# Substitutions at a nanobody interface with a DUF4926 protein

The target is a bacterial DUF4926 domain-containing protein.

Target sequence: MELPCDVLLHNSLIGLKGTAGTLVRINEAGYYEVDLTFGDKTHRVMLPIADTVVIEREPQPAGIEADFEIER

Starting nanobody, numbered sequentially along the chain: QLQLVESGGGLVQAGGSLRLSCTASGRTFAMGWFRQGPGKEREFVASILWGEDNTYYADSVKGRFTISRDNAKNTLYLQMNSLKSEDTAVYYCAKLRFLIVDFPEALAKAVDVWGKGTRVTVSS

Predicted starting complex, target first:
């Protein structure tokens, strides 16, 4: 996977449910660095790899079933 | 449920120094310090990514406070120098579920586990 790349993110701890973003770096210390847009601004967010599902995004559907969960 | 136990609080004169400690157990992604002054809401002070050396500070403490960690002891530290009366607060250690750079007001919502707090009083 070449970085940066467009991704879909799932992390129930913060309410990311197939959320579009840009994966900028995978840090071997155990986190993803992503750019996410919420509100009208893009933020750099550090997400723990252990709690985050990252799906590389393509211009067309890849035929992969994605599980999205709603959590408060 | 995991508990975080802070220590090192106390009474100190303005201009003085204190070092706070917080012992954690279990898996840790990121940790931080928050504080709540008299009649105020709890506010972010500093955070650190546990894996390596990315540290973040509130503007009000930059240059005076240093967050650090000791992996062998699984312990978080806050070195507080050049203390001012406005630093008087209960200081809380916290485990974070995630970190947002440059959006510290959202970091309280990132907290997984809060510590019990340790009181710091800075006399003038």
């Amino acid at each position: 996977m070449e970085l940066p790349c467009d991704v879909l993110l799932h992390n129930s701890l913060i309410g990311l449910k197939g959320t579009a973003g840009t994966l900028v770096r995978i840090n071997e210390a155990g986190y993803y660095e992503v750019d996410l847009t919420f509100g009208d601004k893009t933020h750099r967010v550090m997400l723990p790899i252990a709690d985050t599902v990252v799906i590389e995004r393509e211009p067309q559907p890849a035929g992969i079933e994605a599980d999205f969960e709603i959590e408060r | 449920q995991l508990q975080l136990v802070e220590s090192g609080g106390g009474l100190v004169q303005a201009g003085g120094s204190l070092r706070l400690s917080c012992t954690a157990s279990g898996r840790t992604f990121a940790m931080g310090w928050f504080r709540q002054g008299p009649g105020k809401e709890r506010e972010f002070v500093a955070s650190i990514l546990w894996g390596e050396d990315n540290t973040y500070y509130a503007d009000s403490v930059k240059g005076r406070f240093t967050i650090s960690r000791d992996n062998a002891k699984n312990t978080l530290y806050l070195q507080m120098n050049s203390l001012k009366s406005e630093d008087t607060a209960v200081y809380y250690c916290a485990k974070l579920r995630f970190l947002i750079v440059d959006f510290p007001e959202a970091l309280a919502k990132a907290v997984d586990v809060w510590g019990k707090g340790t009181r710091v009083t800075v006399s003038s």

All structures and binding effects here come from computational predictions of the complex, not from measurements.

## 1. R97Y+L99G

The starting design is our first reference. It has no reliable modelled placement on the target, so the partners of its Arg97 and Leu99 are unknown. With R97Y+L99G in place, the binder is predicted to underperform the reference. The mutant cannot be placed reliably either, leaving no contacts to explain the decline.

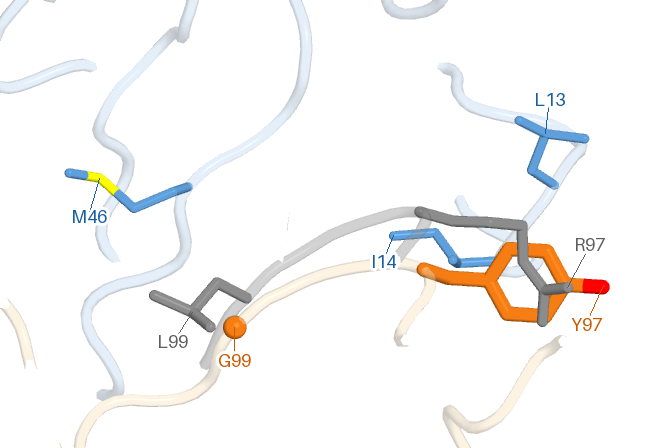
R97Y+L99G near target Leu13, Ile14 and Met46, with old side chains gray, new ones orange and target residues blue. The close-ups each come from a single predicted structure, whose polar contacts are dashed; only those that persist from model to model count as bonds in the text.

## 2. G51S

Binder Gly51, also without assignable contacts, becomes serine. Following G51S, predicted binding is enhanced, and this mutant becomes the reference. A credible pose emerges, with Ser51 hydrogen-bonded to the backbone of target Ala29. That bond may help settle the loop, as may the loss of glycine's flexibility.

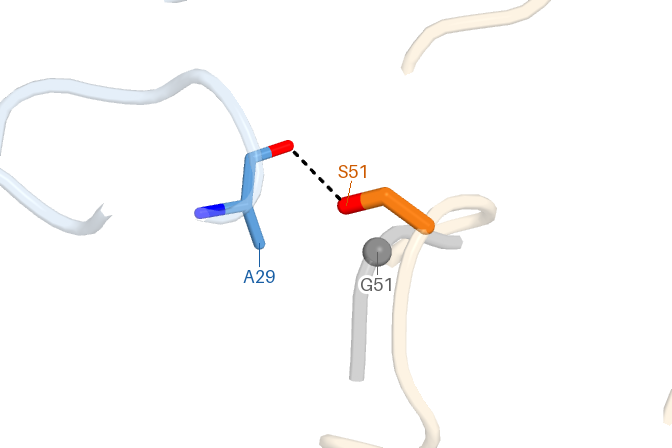
G51S beside target Ala29.

## 3. L99V

Binder Leu99 rests against target Met46, and their backbones share a hydrogen bond. In the prediction, L99V seems to hurt binding and is set aside. The pose becomes uncertain. Valine can make the same backbone bond, so its shorter, branched side chain may be the difficulty in this background.

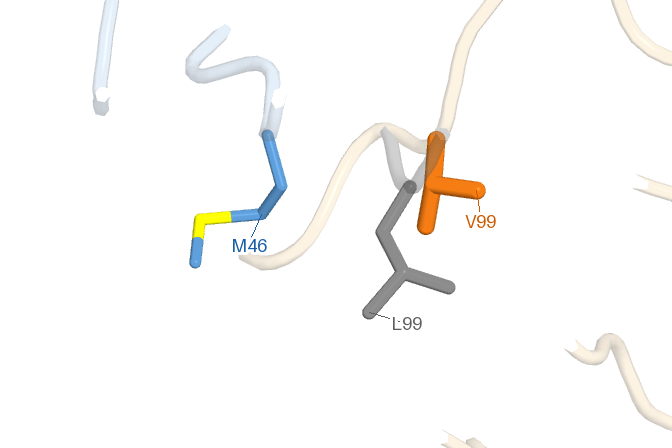
L99V beside target Met46.

## 4. F29M+E52K

Binder Phe29 nestles among target Tyr31, Met46, Leu47 and Pro48, while binder Glu52 touches target Ala29 and hydrogen-bonds to Tyr31. Under F29M+E52K, modelled binding is far worse, and the reference stands. No dependable pose remains. Losing the aromatic ring, reversing the charge, or both could be responsible.

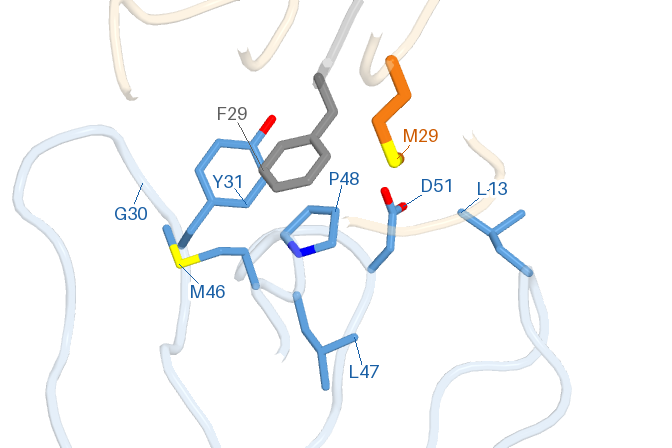
F29M among target Tyr31, Met46, Leu47 and Pro48.

## 5. F98L

Binder Phe98 covers a hydrophobic patch formed by target Ile14, Val45 and Leu47. Mutant F98L is predicted to be affinity-lowering and is dropped. Its position on the target is unclear. Since leucine is also hydrophobic, the patch probably favors the reach or flat shape of the ring.

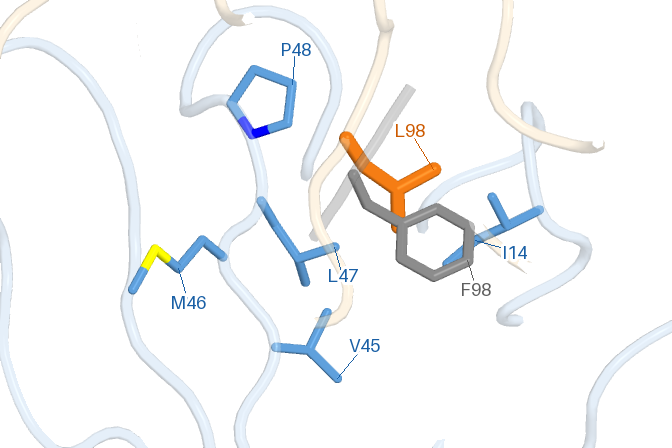
F98L near target Ile14, Val45 and Leu47.

## 6. S51A+R97P

Binder Ser51 bonds to the backbone of target Ala29, and binder Arg97 lies along target Leu13 and Ile14. Provided S51A+R97P is present, the binder's grip is expected to hold about steady, so the reference stays.

Ala51 only grazes target Ala29, Pro97 retains target Ile14, and binder Glu52 loses its packing against target Tyr31. Neither the serine hydroxyl nor the arginine charge seems essential here.

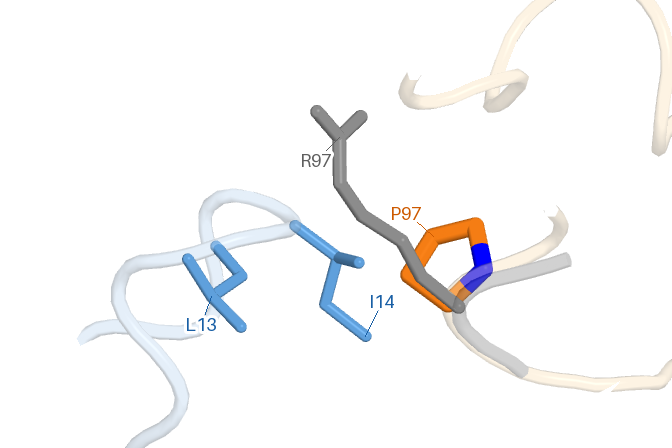
R97P beside target Leu13 and Ile14.

## 7. R97W+F103N

Binder Arg97 contacts target Leu13 and Ile14, while binder Phe103 leans on target His43. With R97W+F103N in place, the modelled binder appears to fall short of the reference, which is retained. The mutant has no trustworthy pose. Tryptophan may be too bulky, or asparagine a poor substitute for a ring against histidine, but the effects cannot be separated.

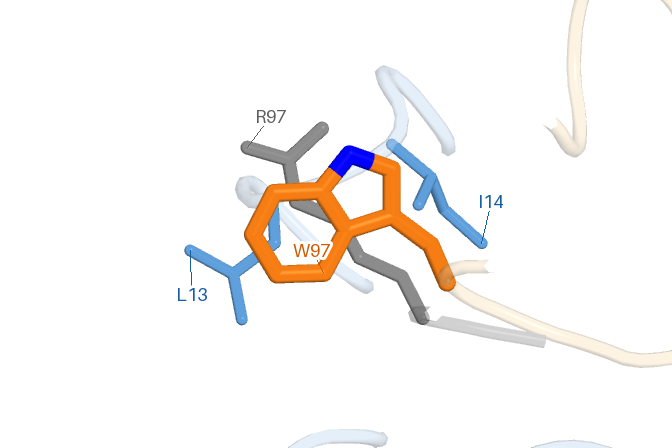
R97W beside target Leu13 and Ile14.

## 8. D102S

Binder Asp102 sits against target His43 and hydrogen-bonds to it. Following D102S, predicted binding is sharply reduced, and the substitution is discarded. The binder no longer settles convincingly on the target. Serine is shorter and uncharged, suggesting that the carboxylate's reach or charge matters here.

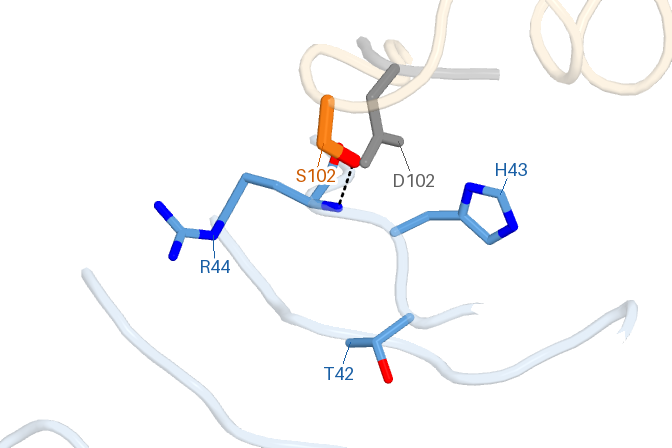
D102S near target Thr42, His43 and Arg44.

## 9. L49K+E52Q

Binder Leu49 meets target Tyr31 and Met46, and binder Glu52 contacts target Ala29 and hydrogen-bonds to Tyr31. L49K+E52Q seems to hurt computed binding badly, so the reference is unchanged. The new contacts cannot be assigned. A lysine charge on a largely nonpolar surface is a plausible cost, although neutralizing Glu52 may contribute.

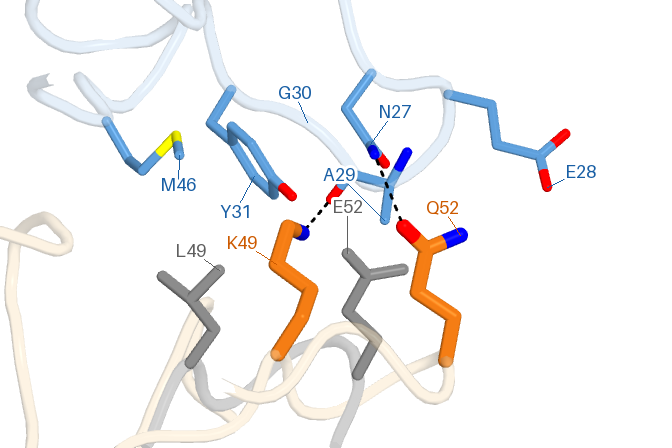
L49K+E52Q near target Ala29, Tyr31 and Met46.

## 10. R27K

Binder Arg27 only brushes target Ala50 and Asp51. Under R27K, predicted binding is essentially unaffected, and arginine stays. Lys27 finds no lasting partner on the target. The substitution preserves the charge at a peripheral position, which probably explains why it matters so little.

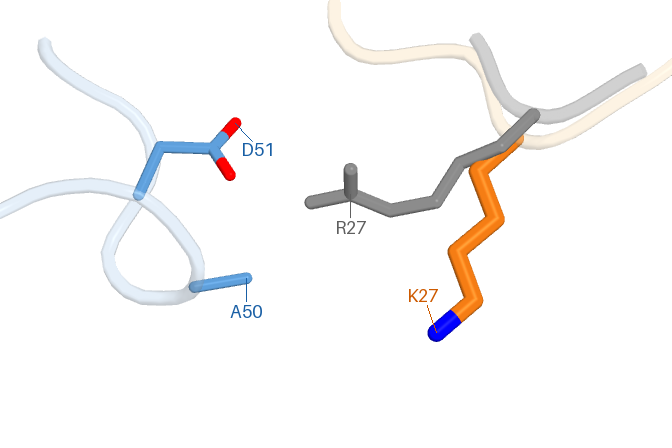
R27K near target Ala50 and Asp51.

## 11. A106D

Binder Ala106 makes no consistent contact with the target. Mutant A106D is predicted to be affinity-enhancing and becomes the reference.

Asp106 hydrogen-bonds to target His43, and its neighbors engage too. Binder Asp102 now lies against target Arg44, while target Lys41 gains packing from binder Phe103 and a salt bridge from binder Glu105. Farther away, binder Glu52 loses its packing against target Tyr31. The added carboxylate plausibly anchors the loop on this basic stretch of the target.

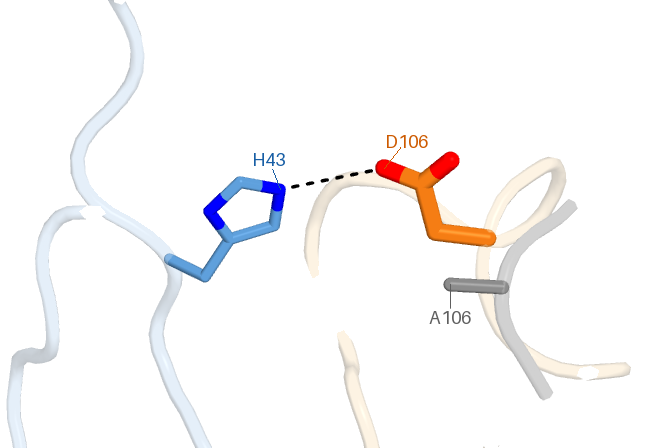
A106D beside target His43.

## 12. E52D+L99V

Binder Glu52 now only skims target Asn27, Ala29 and Tyr31, while binder Leu99 keeps its backbone bond and packing with target Met46. Provided E52D+L99V is present, the binder's hold is expected to tighten, and both substitutions enter the reference.

Asp52 fits against target Ala29 and Tyr31, hydrogen-bonding to the latter, and Val99 preserves leucine's interactions. Binder Tyr56 reaches target Met46, though binder Asp102 loses contacts with target His43 and Arg44. Because L99V alone was unfavorable earlier, the shorter acid may supply the gain, but the background has also changed and neither substitution is isolated here.

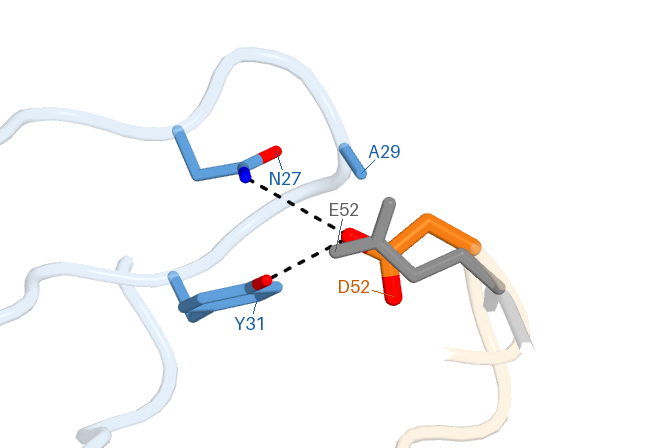
E52D near target Asn27, Ala29 and Tyr31.

## 13. S51D+N54Y

Binder Ser51 touches target Ala29 and bonds to its backbone, while binder Asn54 hydrogen-bonds to target Tyr31. With S51D+N54Y in place, the binder is predicted to fall far below the reference, and the pair is rejected. No reliable pose is found. An extra charge beside binder Asp52, or crowding by the tyrosine, might disturb the loop.

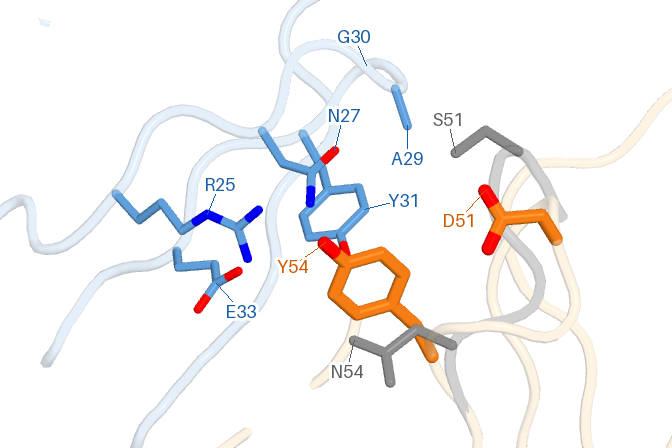
S51D+N54Y laid onto the earlier design's pose, near target Asn27, Ala29 and Tyr31.

## 14. N54S+L107N

Binder Asn54 hydrogen-bonds to target Tyr31, whereas binder Leu107 has no regular target partner. Following N54S+L107N, computed binding is enhanced, making this mutant the reference.

Ser54 scarcely reaches target Tyr31, and Asn107 remains unengaged, so local contacts do not explain the gain. Elsewhere, binder Asp102 recovers its packing against target His43 and Arg44 and its bond to the Arg44 backbone, while binder Tyr56 and Val99 lose packing against target Met46. Either substitution might act indirectly by shifting how the loops sit.

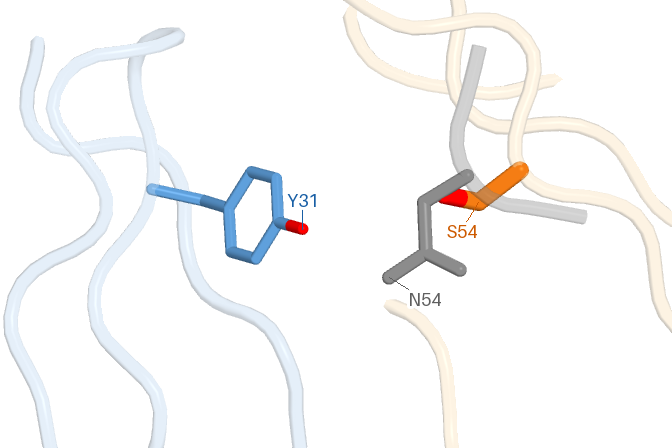
N54S beside target Tyr31.

## 15. D102M

Binder Asp102 lies against target His43 and Arg44 and hydrogen-bonds to the Arg44 backbone. D102M seems to hurt predicted binding severely, so aspartate stays.

Met102 keeps only the packing against target Arg44, and binder Ile100 loses target Phe38. Binder Arg97 gains a bond to the backbone of target Leu13, and binder Val99 regains packing with target Met46, but these do not compensate. Together with D102S, this suggests a specific need for a compact, charged hydrogen-bond acceptor.

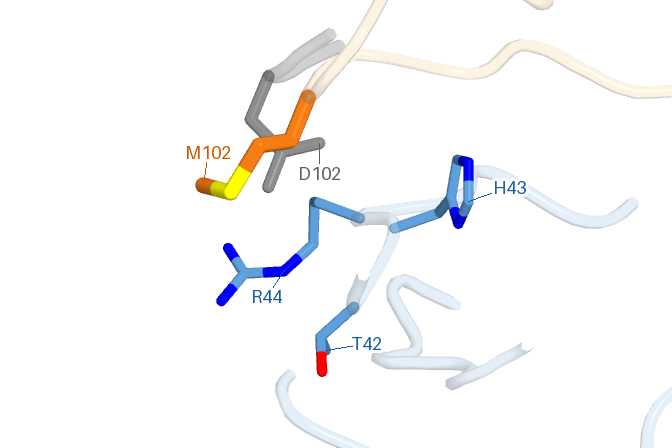
D102M near target Thr42, His43 and Arg44.

## 16. S51G

Binder Ser51, which touches target Ala29 and bonds to its backbone, reverts to glycine. Under S51G, modelled binding is about the same, and the reference keeps serine. Gly51 makes only glancing contact with target Ala29. Serine helped the starting design, but interactions acquired since then may have made its contribution dispensable.

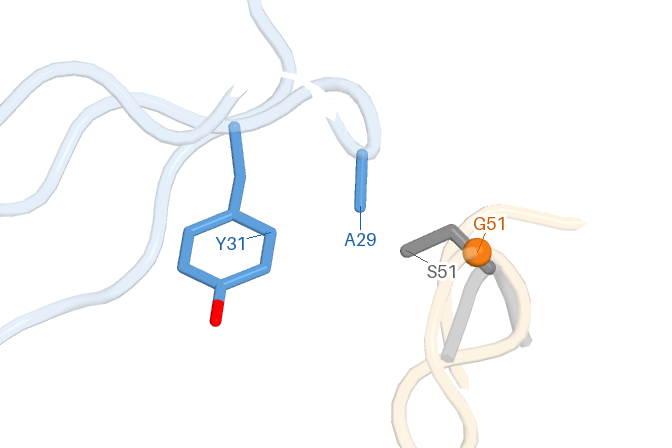
S51G near target Ala29 and Tyr31.

## 17. S51G+R97P

Binder Ser51 bonds to target Ala29, and binder Arg97 now rests on target Ile14. Mutant S51G+R97P is predicted to be affinity-lowering and is not kept.

Gly51 has no persistent contact, while Pro97 still meets target Ile14. Since S51G alone is neutral, proline or the combination is implicated. Proline was tolerated alongside S51A in an earlier reference, so any cost of its rigid backbone seems to depend on context.

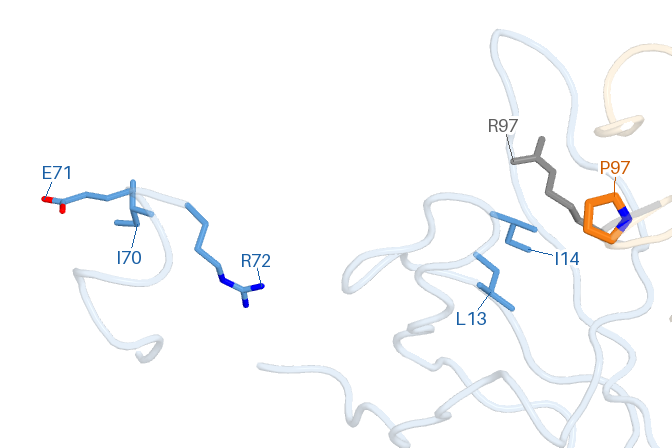
R97P near target Leu13, Ile14 and Glu71.

## 18. F29W

Binder Phe29 sits among target Tyr31, Met46, Leu47 and Pro48. Once F29W is present, the binder's hold is expected to loosen greatly, so phenylalanine stays. Trp29 touches the same residues, and binder Ile100 even gains contact with target Val45. The contacts do not explain the loss, though the larger ring may fit the space poorly.

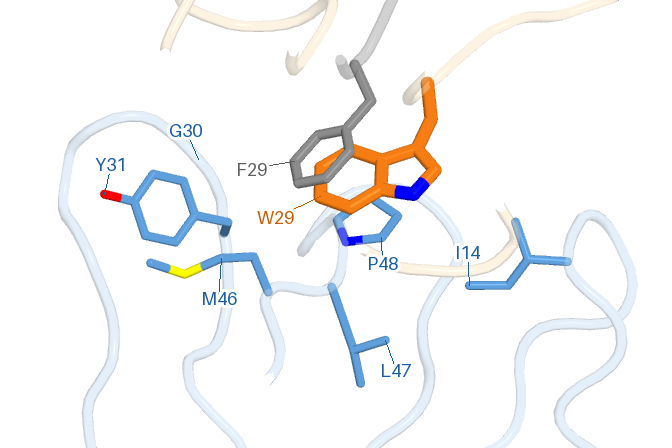
F29W among target Tyr31, Met46, Leu47 and Pro48.

## 19. S51M

Binder Ser51, hydrogen-bonded to the backbone of target Ala29, becomes methionine. With S51M in place, the binder is predicted to roughly match the reference and does not replace it. Met51 gives up the bond and lies across target Ala29 and Gly30, suggesting room for uncharged side chains of quite different sizes.

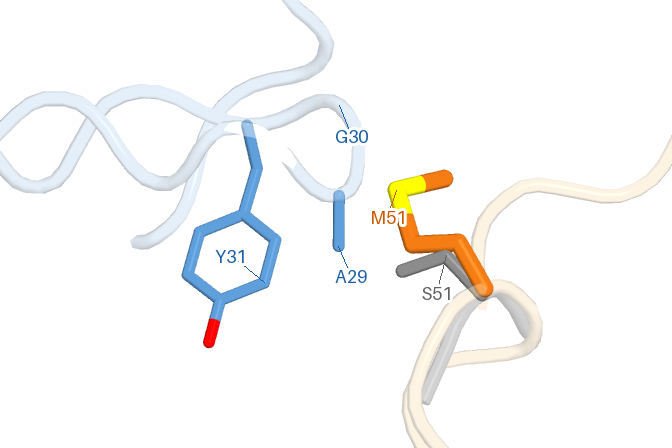
S51M near target Ala29, Gly30 and Tyr31.

## What this target wants from a binder

The best design carries G51S+E52D+N54S+L99V+A106D+L107N. It is predicted to bind far better than the start, with moderate confidence in the modelled interface.

Final sequence: QLQLVESGGGLVQAGGSLRLSCTASGRTFAMGWFRQGPGKEREFVASILWSDDSTYYADSVKGRFTISRDNAKNTLYLQMNSLKSEDTAVYYCAKLRFVIVDFPEDNAKAVDVWGKGTRVTVSS

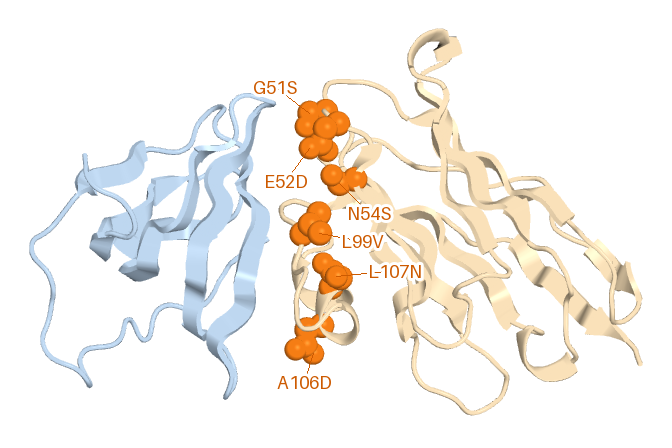
The final complex, with the target pale blue, the binder pale orange and side chains that differ from the start as orange spheres.

The predictions favor a binder loop that pairs with a target strand: Val99 and Val101 form backbone hydrogen bonds with target Met46 and Arg44, respectively. Around this pairing, they favor well-fitted hydrophobic side chains. Binder Phe29 and Leu49 cover target Tyr31 and Met46, binder Phe98 covers target Val45 and Leu47, and binder Ile100 meets target Phe38.

Short acids are favored at the polar contacts. Binder Asp102 bonds to the backbone of target Arg44, and binder Asp52 to target Tyr31. Binder Asp106 bonds to target His43 and forms a salt bridge with target Lys41, while binder Phe103 rests against both.

The predictions most clearly disfavor tryptophan at binder position 29 and serine or methionine at 102, followed by leucine at 98. Lysine at 49 or 52, aspartate at 51 and tyrosine at 54 are suspect, though each appears only in a double mutant. Position 27 tolerates lysine, and position 51 eventually accepts glycine or methionine. Effects at 51, 97 and 99 vary with the surrounding sequence, so substitutions there are best judged afresh in each new background.